Q: The target is a bacterial four helix bundle protein: MQDFRNLQVWQLSHELTLEIYRQTKTFPVDERYGLTSQLRRAAVSIESNLAEGCGRGSDPDFARFVQVALGSAAEVDCQLLIARDLEFLPGNIYDQLQSELQRAKKMLNSLLRTLRNKGQ

The starting nanobody, numbered sequentially along its chain, is: QVQLQESGGGLVQAGGSLRLSCAASGHTSSIGATGWFRQAPGKEREFVGAISRSTGLTSYADSVKDRFTISRDNAKNTVYLEMNNLKPEDTAVYYCAAARSYLPGVTSPSNFDYWGQGTQVTVSS

Modelled complex:
Amino acid sequence: MQDFRNLQVWQLSHELTLEIYRQTKTFPVDERYGLTSQLRRAAVSIESNLAEGCGRGSDPDFARFVQVALGSAAEVDCQLLIARDLEFLPGNIYDQLQSELQRAKKMLNSLLRTLRNKGQ
Amino acid sequence: QVQLQESGGGLVQAGGSLRLSCAASGHTSSIGATGWFRQAPGKEREFVGAISRSTGLTSYADSVKDRFTISRDNAKNTVYLEMNNLKPEDTAVYYCAAARSYLPGVTSPSNFDYWGQGTQVTVSS
């Protein structure tokens, strides 16, 4: 059983989640149960699926959770764009978050390839 | 609201090692990351590396990768820069800086809210 705290992709995903919480504090109050909640939930889902996958006993099981984390990363991608286009999120902050999200997605894909190769 | 104090600078021979410390005081729970920057005479302030307070995730400039190591002791609110195999090119004033959050690809000085006064590191040949 792997400790998720030692996974760099989990560490990066955790930092992304913290920054998303900080940035969404300034979103309109009307979005508390809308975009703010959805974006925070999607971000938490990335790292939560990584942590759950680490608790699984096999690489195929872990890979399935990494795949779900990739789906959640795509959801964050979409929701950040909505936040930028609605001007809830300044463009420079969006660029920074987007860049780090793409880095996380690359790491998730790399992990997925590793897990699938080991299962072969 | 956050005060940073560097220590450990000095004169060292090329190939030697030096350990810098960055002690934080004040509202230290607001610190998400601590970074190290350096500035050689006539040059702009350059990113050296950073560490997340919460996860310990580190990043380094290519010029110091594999020679410098950043570590943290959250209980002492202190971050360390261990510099090994020092070169004359590493001569600079070293600054520690703190930011509210840490994203490894975000290395501009403008992303850091608090700064120490700097400590001189001189590497003689």

A: All structures and outcomes here are computed predictions rather than measurements, and real binding may differ.

Q: The first round is S54→P, in the binder's CDR2. What happens?

A: S54 has no contacts to cite, since the starting design cannot be placed reliably on the target. Predicted binding is reduced. The variant's placement is also uncertain, so no contact explains the drop.

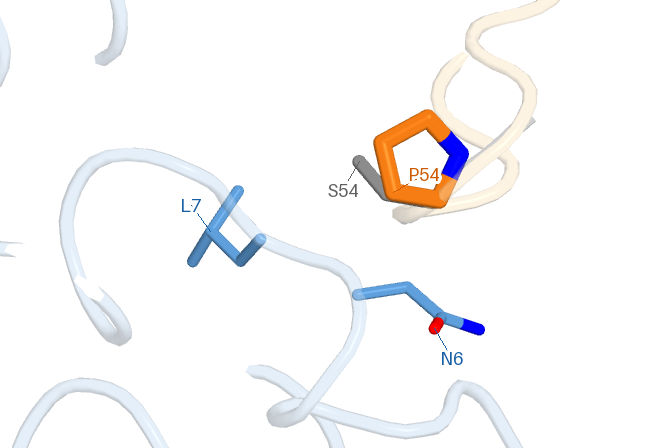
S54→P overlaid near target N6 and L7, with the old side chain gray, the new one orange and target residues blue. Each close-up shows one of several predicted models, with close polar atoms joined by dashes; only those that persist from model to model count as bonds in the text.

Q: What about L103→V, in CDR3?

A: It scores below the start. Valine is shorter than leucine, but without a dependable pose for either, the cause stays open.

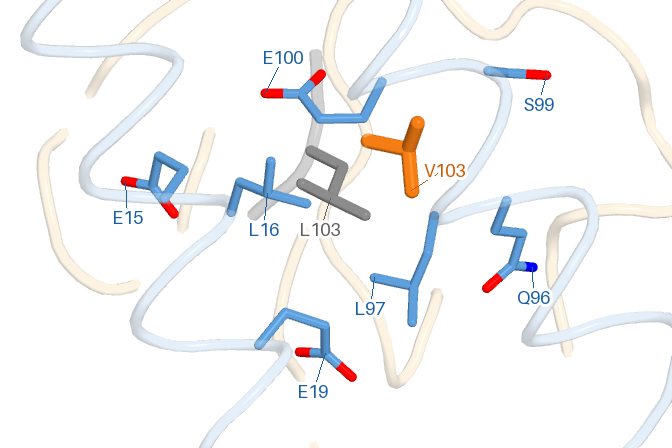
L103→V, with target residues including E15, L16, L97 and E100.

Q: Suppose CDR3 takes R100→L, S101→T, V106→I and N111→G together?

A: The set is expected to hurt. No clear binding mode emerges, and no single mutation can be blamed.

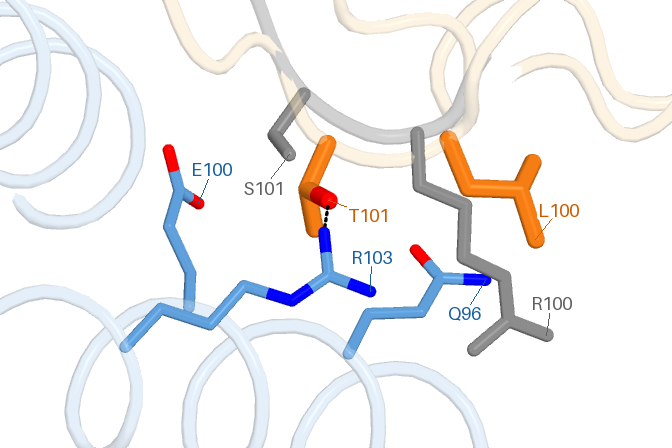
S101→T and R100→L overlaid, with target Q96, E100 and R103.

Q: And L103→M?

A: By the model, this is less likely to bind than the start. Methionine is also hydrophobic and more flexible, but its partners are unresolved.

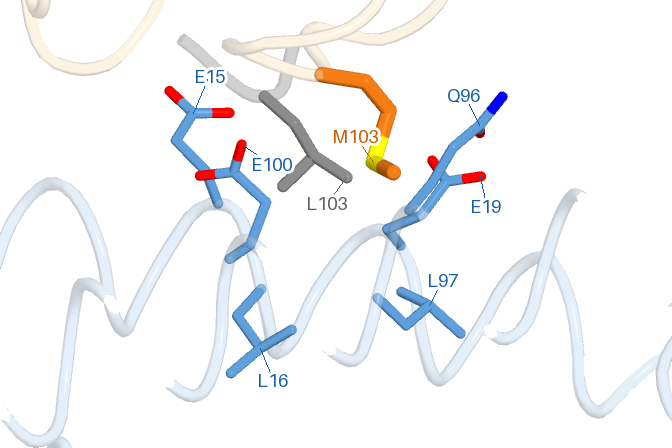
L103→M, with target residues including L16, E19, Q96 and L97.

Q: How about S52→K in CDR2, with S101→Q, Y102→N and V106→L in CDR3?

A: Predicted binding is reduced, again with no trustworthy pose to show why.

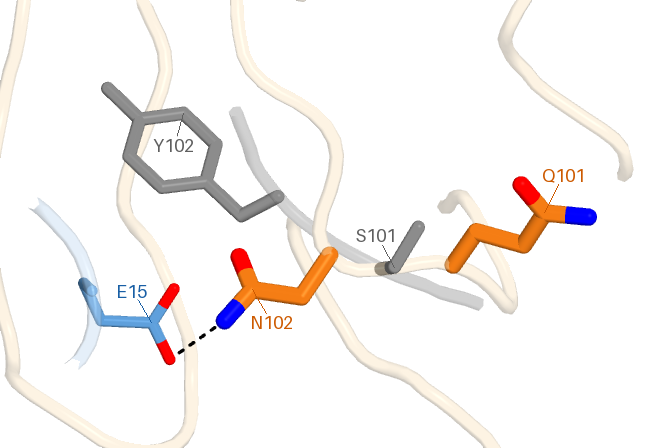
S101→Q and Y102→N overlaid, with target E15.

Q: What comes of S54→L and L57→T in CDR2, plus R100→T and P104→L in CDR3?

A: The combination scores below the start, which remains the incumbent. Its docking is too uncertain to interpret.

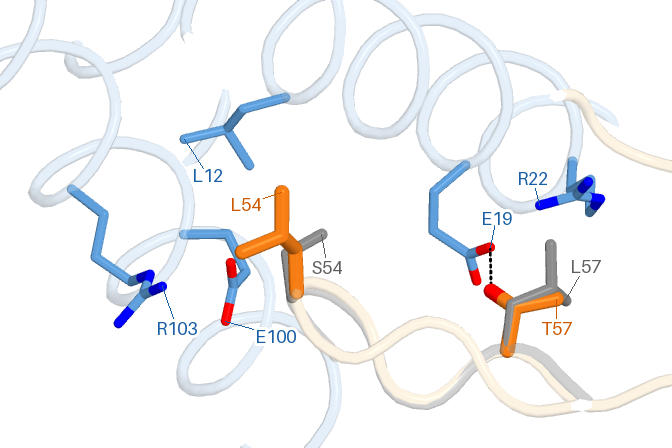
S54→L and L57→T overlaid, with target L12, E19, R22, E100 and R103.

Q: What does S101→G do in CDR3?

A: Like the rest of the starting binder, S101 has no established partner. Predicted binding is greatly improved, and this becomes the incumbent. The nanobody now takes a defined position against the target's helices, yet G101 only grazes target E19 and R22. The benefit is probably indirect: glycine needs little room and permits backbone angles that may let neighboring loop residues settle onto the target.

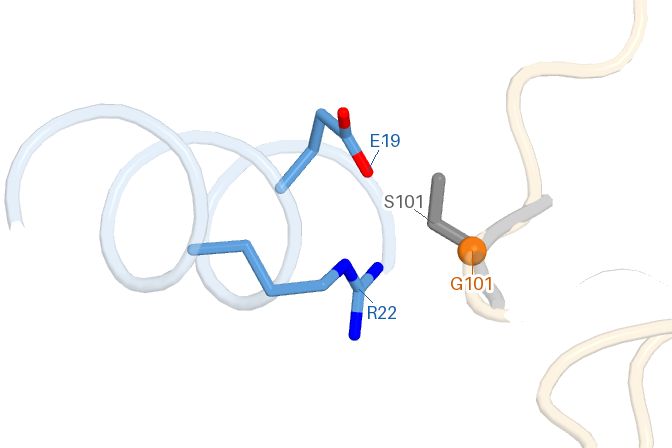
S101→G, with target E19 and R22.

Q: Keeping G101, what about S54→D?

A: In the incumbent, S54 hydrogen-bonds to target E15. The mutation is expected to hurt badly, and the defined pose disappears. Aspartate replaces a hydrogen-bond donor with a negative charge beside a glutamate, so repulsion is a likely cause.

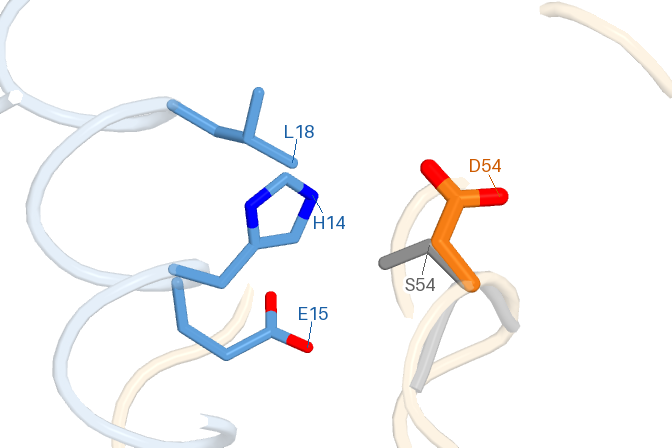
S54→D overlaid, with target H14, E15 and L18.

Q: And G105→P, in CDR3?

A: The backbone of G105 hydrogen-bonds to target E100. With proline, the design scores far below the incumbent and can no longer be placed reliably. Proline lacks a backbone amide hydrogen and restricts the chain's shape, either of which could disrupt that bond.

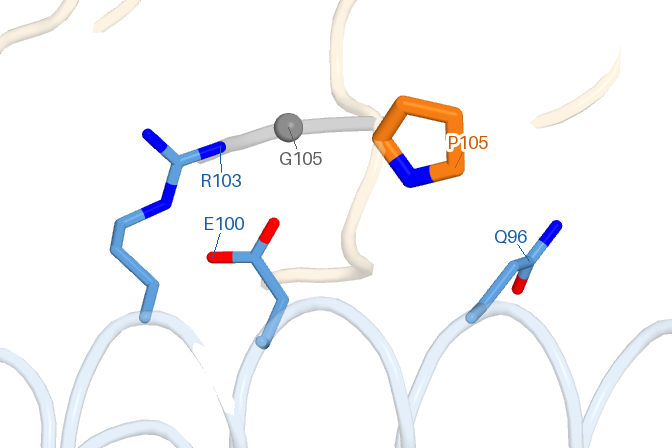
G105→P overlaid, with target Q96, E100 and R103.

Q: How does V106→I fare on its own?

A: V106 rests against target Q96. Predicted binding is reduced. Isoleucine still meets Q96, but binder L103 loses its own contact with that residue and picks up target E15. The extra bulk may nudge the loop into a poorer fit.

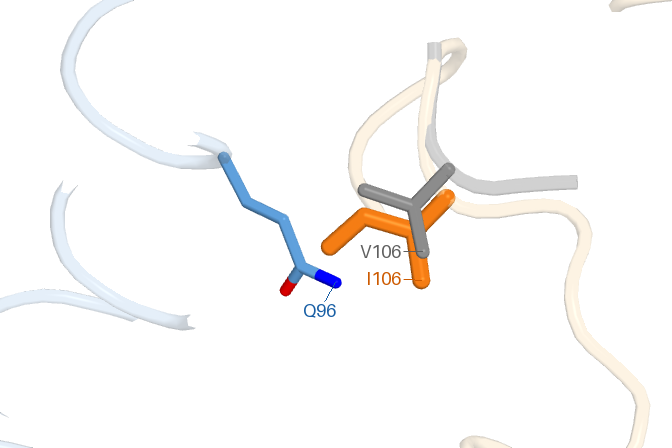
V106→I, with target Q96.

Q: What if the mutation is S54→V?

A: This replaces the serine that bonds to target E15, and the model finds the variant less likely to bind. Valine lies against target L18. Binder Y102 gains contact with L18 and a backbone hydrogen bond to target E19, while binder L103 trades target Q96 for E15. However, binder G105 loses its bond to target E100. The new contacts apparently fail to repay the lost ones.

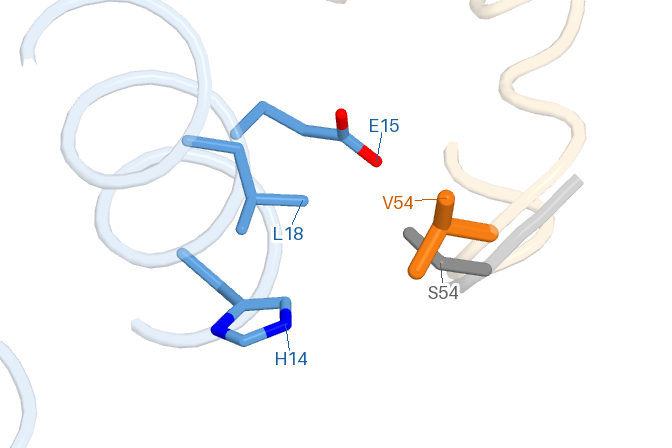
S54→V, with target H14, E15 and L18.

Q: What about G101→Q?

A: G101 only brushes target E19 and R22. Predicted binding is sharply reduced, and the placement becomes uncertain. Serine also leaves the pose unresolved, which suggests that the loop needs glycine's small size or flexibility here.

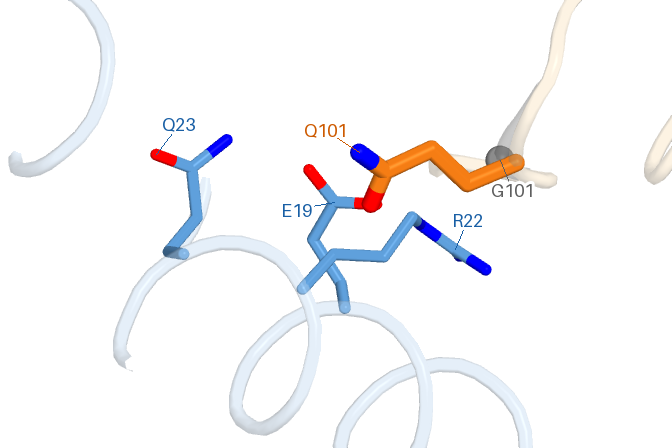
G101→Q overlaid, with target E19, R22 and Q23.

Q: And Y102→W, next door in CDR3?

A: Y102 sits against target E15. The mutation is expected to enhance affinity, and it joins G101 in the incumbent. Tryptophan itself makes only glancing contact with target E15 and E19, but binder L103 now reaches E15 and binder P104 meets target E100. The larger ring may help by changing how its neighbors sit.

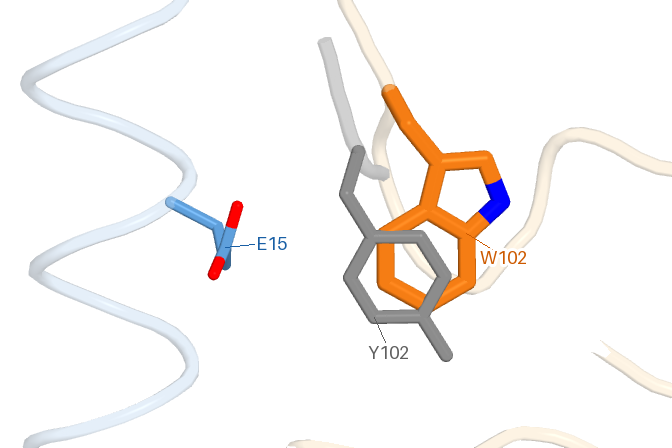
Y102→W, with target E15.

Q: This round combines S29→F in CDR1, S54→Y in CDR2, and R100→E and P109→A in CDR3. How does it compare?

A: Beforehand, S29 and P109 have no consistent target contact, S54 bonds to target E15, and R100 lies close to the likewise positive target R22. Predicted binding is improved, and all four mutations carry forward.

Y54 rests on target L18, and binder T55 gains packing against target E15. Binder E100 hardly touches R22, so relief of repulsion is more plausible than a salt bridge. F29 and A109 still lack steady contacts. No mutation can take sole credit, and since valine at 54 also reaches L18 yet scores lower, that contact alone is no assurance of a gain.

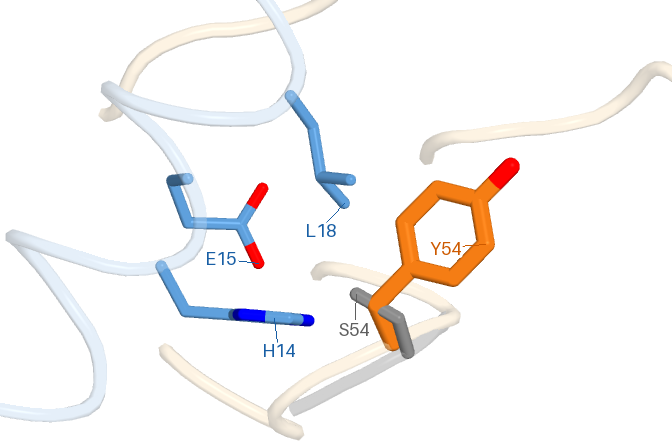
S54→Y, with target H14, E15 and L18.

Q: What happens with Y54→R and T55→N in CDR2, plus L103→T and V106→I in CDR3?

A: Y54 contacts target L18, while T55 lies against target Q11, H14 and E15 and hydrogen-bonds to E15. L103 nestles among target E15, L16, E19, Q96, L97 and E100, and V106 touches Q96. The variant scores far below the incumbent, which stays, and no dependable pose remains. Putting a small polar threonine in leucine's central place may be costly, and V106→I is unfavorable by itself in an earlier background, but this round cannot separate the causes.

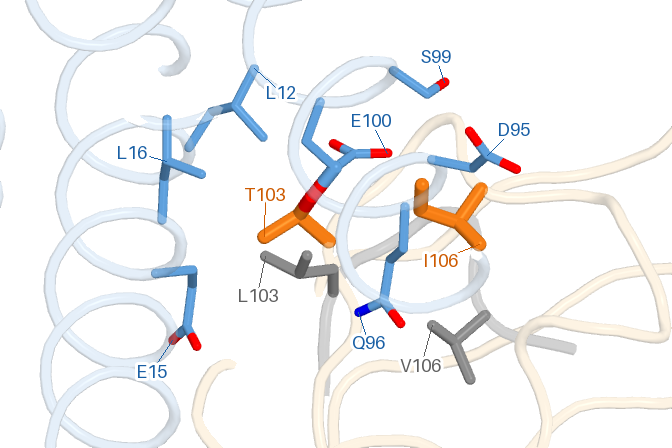
L103→T and V106→I, with target residues including L12, E15, L16, Q96 and E100.

Q: Which design stands best overall?

A: The one carrying S29→F, S54→Y, R100→E, S101→G, Y102→W and P109→A. Its predicted binding is greatly improved over the start, with moderate confidence in the interface. Its sequence is: QVQLQESGGGLVQAGGSLRLSCAASGHTFSIGATGWFRQAPGKEREFVGAISRYTGLTSYADSVKDRFTISRDNAKNTVYLEMNNLKPEDTAVYYCAAAEGWLPGVTSASNFDYWGQGTQVTVSS

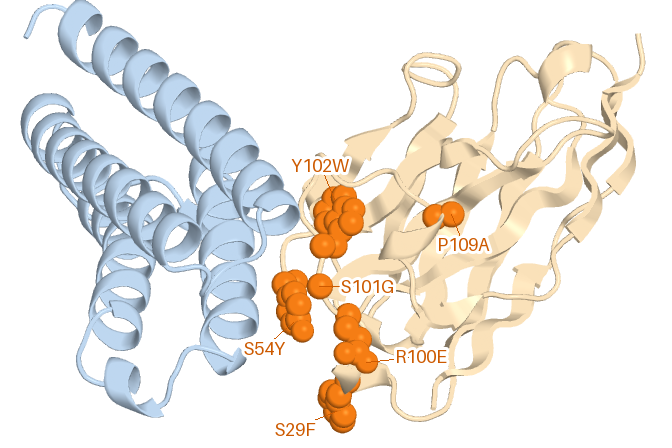
The whole final complex, with the target pale blue, the binder pale orange and side chains that differ from the start as orange spheres.

Q: So what does this target want from a binder?

A: The predictions favor hydrophobic packing and neutral hydrogen-bonding groups against a helical surface of leucines and glutamates. In the binder's CDR3, L103 spans the patch around target L16 and L97, P104 covers target L12 and E100, the G105 backbone bonds to target E100, and V106 meets target Q96. Glycine at binder position 101 gives the clearest single gain, and tryptophan at 102 adds to it, both probably by positioning the loop.

In CDR2, the small hydroxyl-bearing S52 and T55 hydrogen-bond to target E15, while Y54 and L57 cover target L18 and L12 respectively. Tyrosine at binder position 54 and glutamate at 100 are supported only as part of a group.

The predictions disfavor aspartate or valine at binder position 54, serine or glutamine at 101, proline at 105 and isoleucine at 106.